# Antibody replacements against an endonuclease/exonuclease/phosphatase family protein

The target, a bacterial endonuclease/exonuclease/phosphatase family sequence: MMVVNIHAVNFSLGVDVYSKQLLPIGDQIAHHSGPVIMAGDFNAWSRRRMNALYRFAREMSLRQVRFTDDQRRRAFGRPLDFVFYRGLNVSEASVLVTRASDHNPLLVEFSPGKPDK

The starting antibody Fv, numbered sequentially along each chain: VH: EVQLQESGPSLVKPSQTLSLTCSVTGDSITRGERSWIRKFPGNKLEYMGYINRIGYTNYHPSLKSRISITRDTSKNQYYLQLNSVTTEDTATYYCARLDYDYWGQGTSVTVSS VL: DIVLTQSPATLSVTPGDSVSLSCRASQSVYDLLHWYQQKSHESPRLLIKYADERLSGIPSRFSGSGSGTDFTLSINSVETEDFGMYFCQQDFDDPPTFGGGTKLEIK

Predicted structure:
Amino acid sequence: MMVVNIHAVNFSLGVDVYSKQLLPIGDQIAHHSGPVIMAGDFNAWSRRRMNALYRFAREMSLRQVRFTDDQRRRAFGRPLDFVFYRGLNVSEASVLVTRASDHNPLLVEFSPGKPDK
Amino acid sequence: EVQLQESGPSLVKPSQTLSLTCSVTGDSITRGERSWIRKFPGNKLEYMGYINRIGYTNYHPSLKSRISITRDTSKNQYYLQLNSVTTEDTATYYCARLDYDYWGQGTSVTVSS
Amino acid sequence: DIVLTQSPATLSVTPGDSVSLSCRASQSVYDLLHWYQQKSHESPRLLIKYADERLSGIPSRFSGSGSGTDFTLSINSVETEDFGMYFCQQDFDDPPTFGGGTKLEIK
């Protein structure tokens, strides 16, 4: 199982810089044959950043964890923190509301699963 | 110049397996997501499924029990197999790479006894 | 899966009219909503990607708007070459899906 922890660049003068930081990660994920978890602060606060992130995830066969009562930290209406996965099943997903940080913690439980064909 | 071309039978009997080939020139099938889409009589489109650059597949839930998308990278081809067809599978079938808006010409398939 | 509902199913217009085609998603797809045109006997053609990004070579009379669940394709001053089918498509969540389509036809 591969686990990738991401803190994407907070500011750039275009989506190209944002997307380029994902390329080396994509190469590692593409060559990995087992389950993958990719999580962190993706700083996808703009439409173009979010579109680039979702395109990247789809190209790597990563699904996003969906949260009920989604209290993730947002900027300009878009969540900043994400959990993406491949080759696992999500059994639980929650956002813990806290005043201890400006980002609410994400809790996700996975179980083993068959990869989608 | 990129070209996609569908090939396969134009007539298939009910309960048989429909098998189609997409032959691709000018682009490697491992460089992006490769899709199968069909258009029914009455002009409705259905996204049947895809095989992505790393070989993973995803299928429309209504087809999941009987669809298979595979590829042969040495021939630069990818394939659609649809089992247990009925007359409701009569459609024009397209292979496509949607992110670049590359489409085949489509191949008309009739399912009839 | 995410259902895309297009309305109206048929839109009858005279060349020169301006029209709006609606696509509504069953849940938010953010901006990952695309518009295709398909004329008789042709393969589909991408007009608008990511809700509002017109592709190179697509006439400026076509425009897209919306985000989340409600999206609109607008055609200002319809030309005779514009008649045909229009589909929205999402690739935010798997499986990707098309809407049911809107037929744009001459009145």

All structures and binding effects here are computed predictions, not experimental findings.

## Round 1

Is light-chain D31W/Y50S an upgrade over the starting design for binding?

Prediction: No, it is a sideways move. Light-chain D31 forms a salt bridge with target R78. Tryptophan gives that up, but lies against target R47, M50 and R78 and hydrogen-bonds to N51. Light-chain S50 exchanges the tyrosine's contact with target N51 for a backbone hydrogen bond to R47. Gains and losses may cancel, and the starting design remains the current lead.

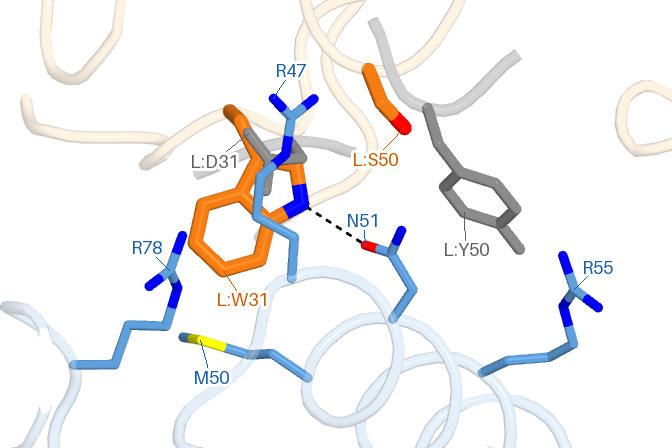
Light-chain D31W/Y50S near target R47, M50, N51 and R78, with old side chains gray, new ones orange and target residues blue. Throughout, dashed lines are the polar contacts of just the one model drawn; the discussion ignores those that don't recur across predictions.

## Round 2

Is heavy-chain Y56L with light-chain Y50S/E53V/D93W expected to strengthen or weaken binding?

Prediction: It is expected to weaken it. The replacements remove the heavy-chain Y56 ring from target S61 and R86, the light-chain Y50 ring from target N51, and the light-chain D93 charge from target R66. Light-chain E53 only grazes target R48. The variant cannot be placed reliably, so the lost salt bridge to R66 is just one plausible cause.

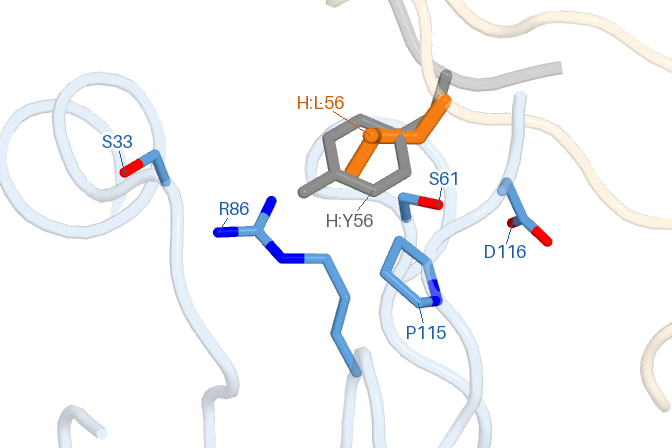
Heavy-chain Y56L near target S33, S61 and R86.

## Round 3

How does heavy-chain Y56F with light-chain D31S affect complex formation?

Prediction: Complex formation is expected to be largely unaffected. Heavy-chain F56 keeps the tyrosine's contacts with target S61 and R86, suggesting that they do not need the hydroxyl. Light-chain S31 trades contact with target R47 and the R78 salt bridge for a hydrogen bond to N51. Neither replacement is adopted in this round.

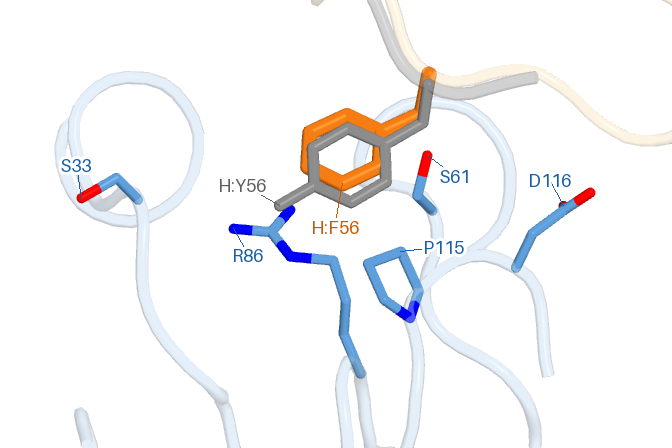
Heavy-chain Y56F near target S33, S61 and R86.

## Round 4

Could heavy-chain Y56W with light-chain D91E/F92Y/D94H cost the binder some of its grip?

Prediction: No, the modelled grip tightens greatly, and this becomes the current lead. Light-chain D91 hardly reaches target R58, whereas glutamate, one methylene longer, forms a salt bridge with it. Light-chain D94H gives up its own bridge to that arginine, and instead touches and hydrogen-bonds to target R63. Light-chain Y92 keeps the ring contacts with target Y54, Q64 and R66, adding a backbone hydrogen bond to Q64.

Heavy-chain W56 hydrogen-bonds to the target S33 backbone and spreads over G34, R86 and G87, while heavy-chain I54 loses target M60. Engaging more surface while keeping target R58 paired may explain the gain, though no single replacement can be credited.

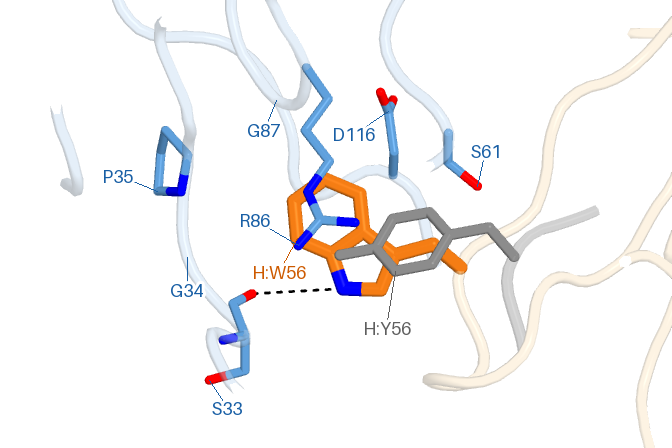
Heavy-chain Y56W near target S33, G34, R86 and G87.

## Round 5

Does heavy-chain I54A with light-chain D31S tend to improve or spoil binding?

Prediction: It seems to do neither in the model, so the current lead stands. Shortening heavy-chain I54 removes its contact with target A30. Light-chain S31 loses salt bridges to target R47 and R78, but still touches R47 and hydrogen-bonds to N51. The lost contacts may be minor, or the new bond may offset them.

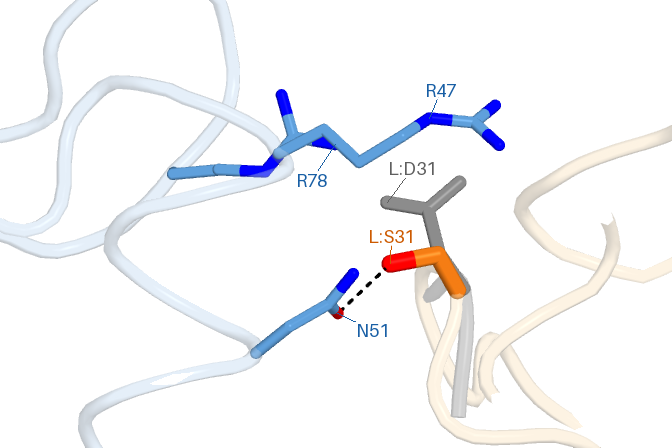
Light-chain D31S near target R47, N51 and R78.

## Round 6

Is binding preserved with heavy-chain E33D/N52T/W56Y/N58I?

Prediction: No, computed binding is reduced. Heavy-chain D33 keeps its charge but appears too short for the salt bridge to target R58. Heavy-chain T52 and I58 touch target S61 and R63, respectively, without the asparagines' hydrogen bonds. Heavy-chain Y56 retains the bond to the target S33 backbone but loses G34 and G87. Any of these losses could contribute.

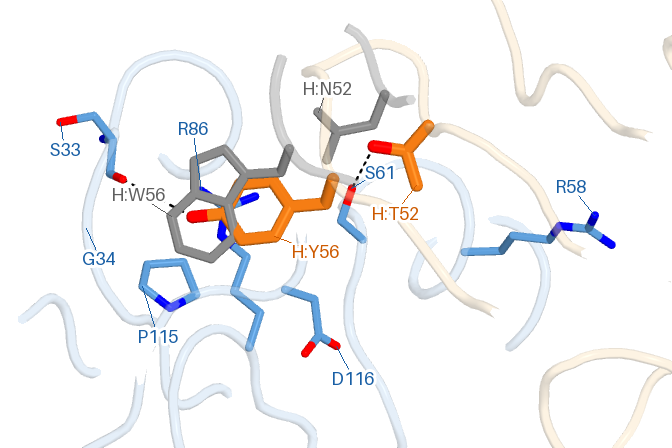
Heavy-chain N52T/W56Y near target S33, G34, S61 and R86.

## Round 7

Is light-chain Y50M/Y92R an upgrade over the current lead?

Prediction: No, it is a large predicted downgrade. In the current lead, light-chain Y50 contacts target R47 and N51, and light-chain Y92 rests against target Y54, Q64 and R66. No dependable structure emerges for the variant, but exchanging a ring for a positive charge beside target R66 could both spoil packing and add repulsion.

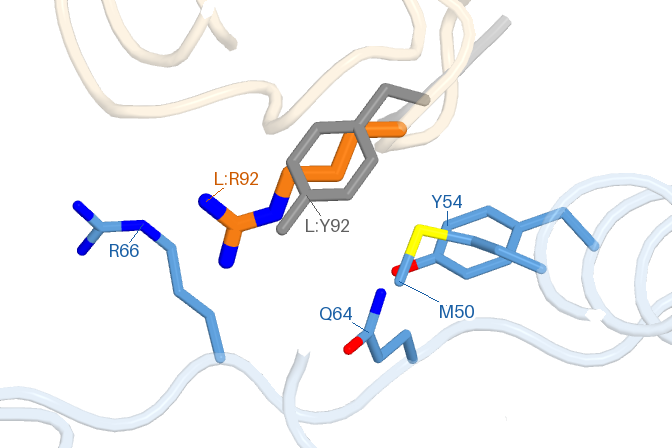
Light-chain Y92R near target Y54, Q64 and R66.

## Round 8

Is light-chain Y30F/L32A/D52S/D93H expected to strengthen or weaken binding?

Prediction: It is expected to weaken it sharply. Light-chain F30 lacks the hydroxyl with which tyrosine can bond to target R74, and light-chain A32 lacks the bulk that leucine sets against target N51 and Y54. The other two replacements remove the acids paired with target R47 and R66. With the variant's placement uncertain, these likely costs cannot be separated.

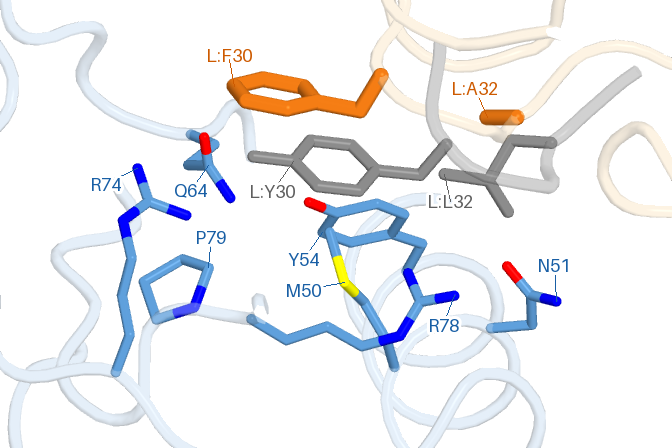
Light-chain Y30F/L32A near target M50, N51, Y54 and R74.

## Round 9

What does heavy-chain R53V with light-chain Y30L do to complex formation?

Prediction: Complex formation is expected to be strongly disfavoured. Heavy-chain R53 touches target A30, while light-chain Y30 lies against target M50 and P79 and hydrogen-bonds to R74. Leucine is hydrophobic but offers neither a flat ring nor a hydroxyl. That may explain the loss, although the new contacts are unresolved and the valine could share responsibility.

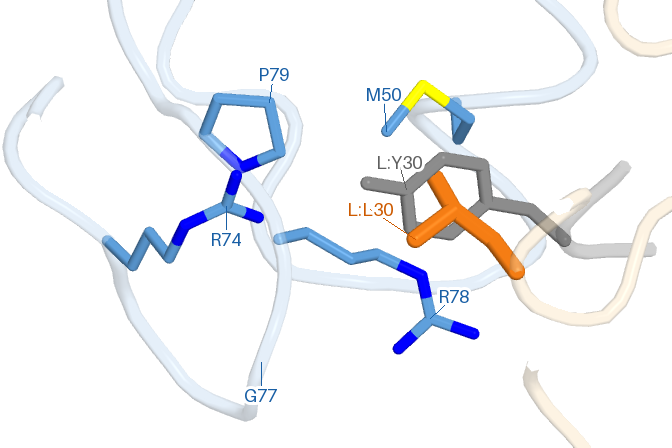
Light-chain Y30L near target M50, R74 and P79.

## Round 10

Could heavy-chain D99Q with light-chain Y50I/A51F/D52T cost the binder some grip?

Prediction: Yes, the modelled grip loosens. Heavy-chain Q99 gains contact with target R55, which also pairs with light-chain E91. Light-chain I50 touches target R47, R48 and N51, and light-chain F51 also meets target R47. However, that arginine loses its salt bridge to light-chain D52 and its backbone hydrogen bond with light-chain Y50. Extra hydrophobic contact seems a poor substitute for these polar partners.

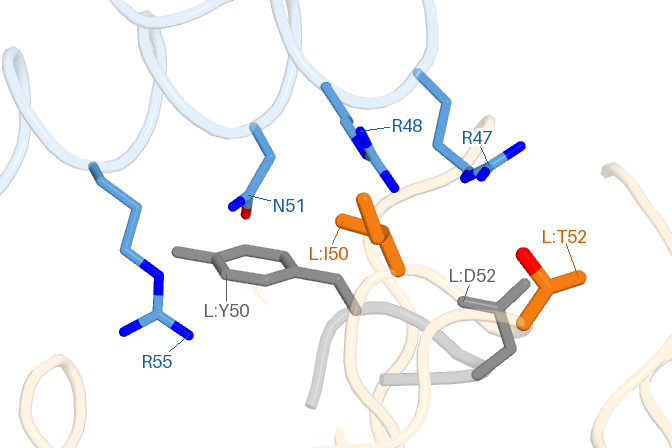
Light-chain Y50I/D52T near target R47, R48, N51 and R55.

## Round 11

Does light-chain Y92H/D93N tend to improve or spoil binding?

Prediction: It is expected to spoil it badly. Histidine offers a smaller, more polar ring where light-chain Y92 meets target Y54, Q64 and R66. Asparagine resembles light-chain D93 in shape but cannot form its salt bridge to target R66. Ring size, charge or both may matter, though there is no trustworthy bound structure to inspect.

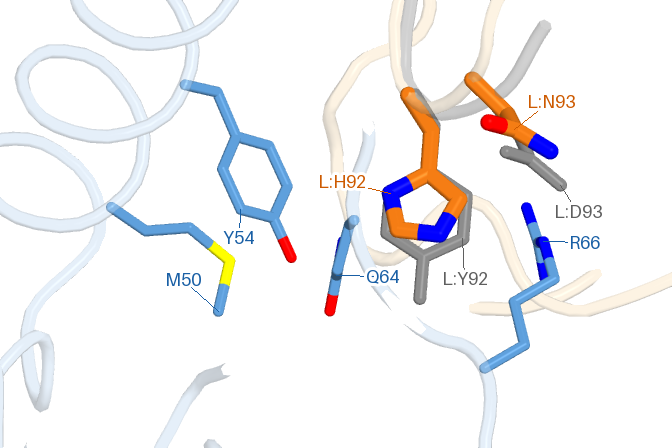
Light-chain Y92H/D93N near target Y54, Q64 and R66.

## Round 12

Is binding preserved with heavy-chain R53A/D99P and light-chain Y30L/L32E?

Prediction: No, computed binding is greatly reduced, and the bound arrangement is uncertain. The light-chain Y30 ring again disappears from beside target M50 and P79, while light-chain E32 puts a charge where leucine meets target N51 and Y54, a potentially costly burial. Heavy-chain A53 removes the side chain touching target A30. Heavy-chain D99 has no stable target contact, but proline could reshape its loop.

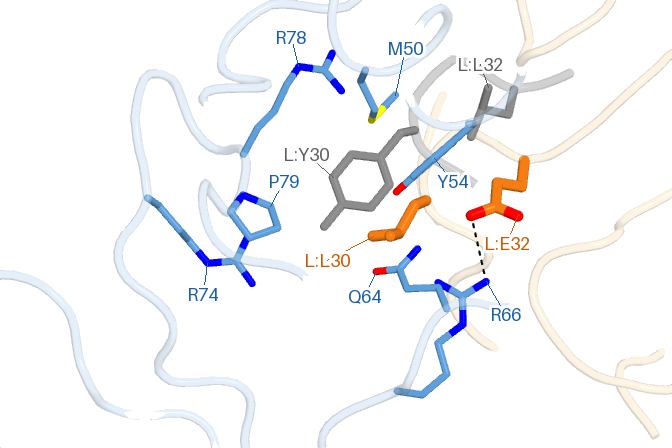
Light-chain Y30L/L32E near target M50, Y54, R74 and P79.

## Round 13

Is heavy-chain T57D with light-chain Y50H/Y92L/D93E an upgrade for binding?

Prediction: No, it is a steep predicted downgrade. Heavy-chain T57 hydrogen-bonds to the target K117 backbone, and the two light-chain tyrosines cover target N51, Y54 and Q64. All these contacts are put at risk. Light-chain E93 retains an acid for target R66, so that charge alone appears insufficient. The variant's own contacts cannot be assigned.

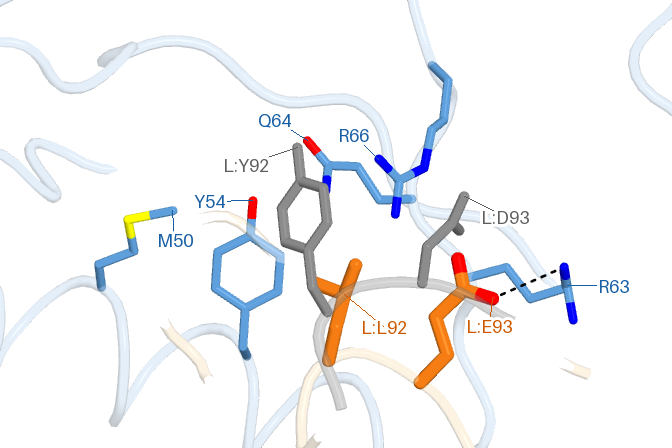
Light-chain Y92L/D93E near target Y54, Q64 and R66.

## Round 14

Is heavy-chain N52T with light-chain D31S expected to strengthen or weaken binding?

Prediction: It is expected to strengthen it, and both replacements join the current lead. Heavy-chain T52 touches target S61 without the former hydrogen bond. Light-chain S31 exchanges salt bridges to target R47 and R78 for a hydrogen bond to N51. Elsewhere, heavy-chain W56 leaves target R86 for K114 and P115, and light-chain Y50 gains target R55.

Both replacements appear in earlier combinations that bring no gain, so context seems to matter. Their own contacts do not readily explain the result.

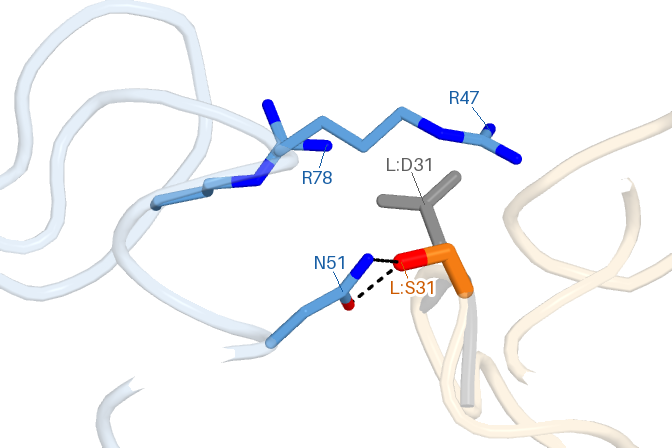
Light-chain D31S beside target R47, N51 and R78.

## Round 15

How does heavy-chain E33S with light-chain P96F affect complex formation?

Prediction: Complex formation is expected to be favoured, and both replacements are carried forward. Heavy-chain S33 gives up the salt bridge to target R58 and hydrogen-bonds to E59 through both backbone and side chain. Light-chain F96 lies against target R58, whereas proline makes no lasting contact. An aromatic ring suits arginine's flat, charged group, and serine may suit the neighbouring acid better than glutamate does.

The binder also shifts, bringing heavy-chain Y50, T52 and I54 against target R58, E59 and A30, respectively. Heavy-chain R53 loses target A30 but escapes the like charge of R86.

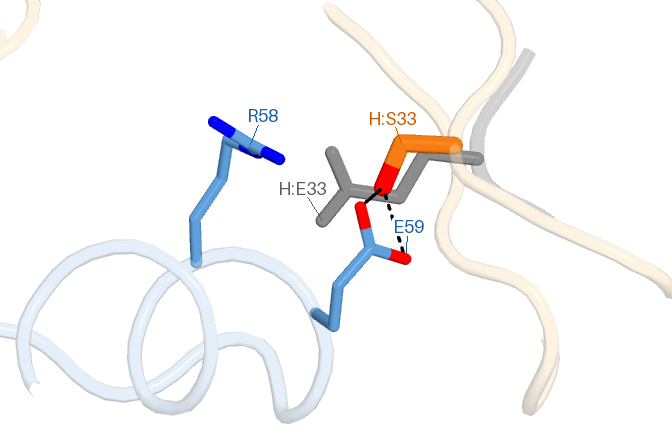
Heavy-chain E33S near target R58 and E59, with the old binder laid onto the new pose.

## Round 16

Could heavy-chain S33T/Y50E with light-chain L32F/D93V cost the binder some grip?

Prediction: Yes, the modelled grip loosens severely. Heavy-chain T33 loses the hydrogen bonds to target E59, and light-chain V93 touches target Q64 and R66 without a salt bridge. Heavy-chain T52 loses target E59, and heavy-chain I54 leaves target A30 and M60. The gains, including a salt bridge from heavy-chain E50 to target R58 and contact between light-chain F32 and target M50, apparently fail to compensate.

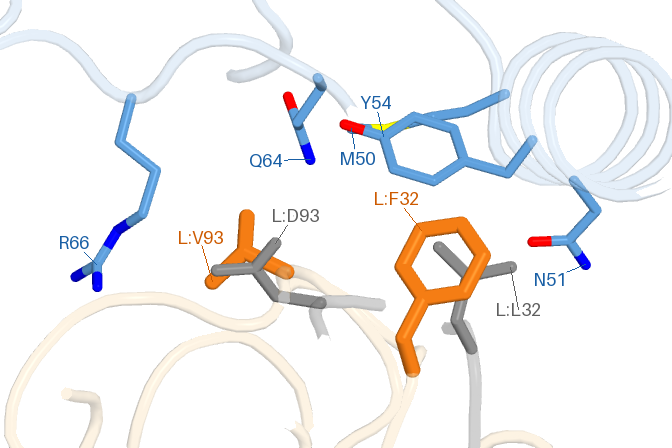
Light-chain L32F/D93V near target M50, Y54, Q64 and R66.

## Round 17

Does heavy-chain I29V/R53K tend to improve or spoil binding?

Prediction: It seems to do neither in the model, and the current lead stays. Heavy-chain position 29 has no persistent target contact with either residue. At position 53, arginine skims target E59 and M60, and lysine skims only M60. These conservative, peripheral replacements seem tolerated, although heavy-chain S33 loses its backbone hydrogen bond to target E59.

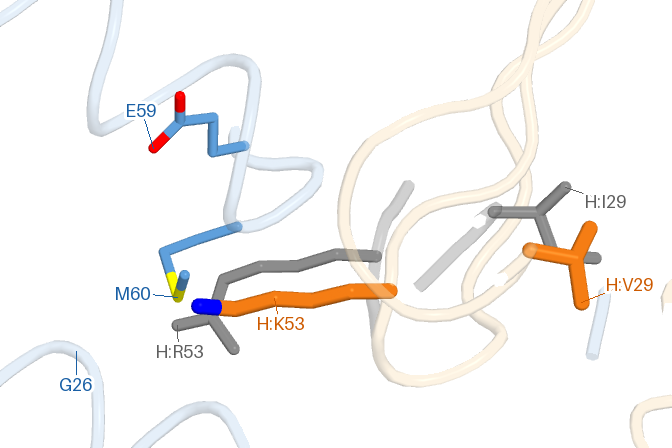
Heavy-chain I29V/R53K with target G26, E59 and M60.

## Round 18

Is binding preserved with heavy-chain W56E/N58D?

Prediction: Yes, computed binding is essentially preserved, and the current lead is unchanged. Heavy-chain E56 keeps contact with target R86 but loses target S33 and S61. Heavy-chain D58 replaces hydrogen bonds to target S61 and R63 with a salt bridge to R63. The new charge pair may balance the lost contacts.

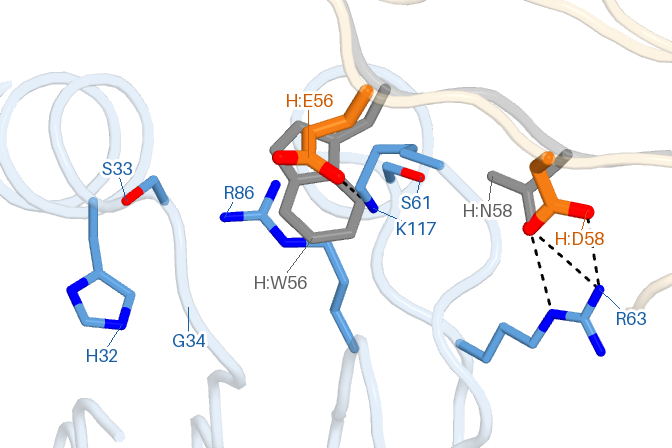
Heavy-chain W56E/N58D near target S33, S61, R63 and R86.

## The best design

The best design combines rounds 4, 14 and 15, carrying heavy-chain E33S/N52T/Y56W and light-chain D31S/D91E/F92Y/D94H/P96F. It is predicted to bind far better than the start, with a confidently modelled interface.

Its sequence: VH: EVQLQESGPSLVKPSQTLSLTCSVTGDSITRGSRSWIRKFPGNKLEYMGYITRIGWTNYHPSLKSRISITRDTSKNQYYLQLNSVTTEDTATYYCARLDYDYWGQGTSVTVSS VL: DIVLTQSPATLSVTPGDSVSLSCRASQSVYSLLHWYQQKSHESPRLLIKYADERLSGIPSRFSGSGSGTDFTLSINSVETEDFGMYFCQQEYDHPFTFGGGTKLEIK

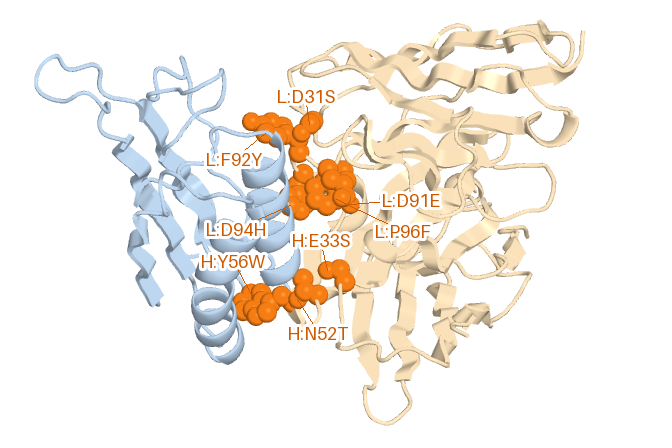
The whole final complex, with the target pale blue, the binder pale orange and side chains that differ from the start as orange spheres.

## What this target wants

The predictions favour acids placed to reach the target's arginines, with aromatic rings alongside. Every round changes several residues, so preferences at single positions are inferences.

On the light chain, they favour D52, E91 and D93 paired with target R47, R58 and R66, respectively. Light-chain Y30, L32 and Y92 supply two rings and a hydrophobic side chain across target M50, Y54, Q64 and P79. Light-chain H94 and F96 add rings against target R63 and R58.

On the heavy chain, they favour small polar residues at 33 and 52, beside target E59 and S61, and a polar or acidic partner at 58 for target R63. Heavy-chain 56 and light-chain 31 appear more permissive. Not every salt bridge needs keeping, since serine replaces acids at heavy-chain 33 and light-chain 31 in improved designs.

The predictions argue against disturbing light-chain Y30, L32, D52, Y92 or D93, as every combination that replaces one fares worse. Even similar residues call for caution, because the length of an acid can decide whether it reaches its arginine.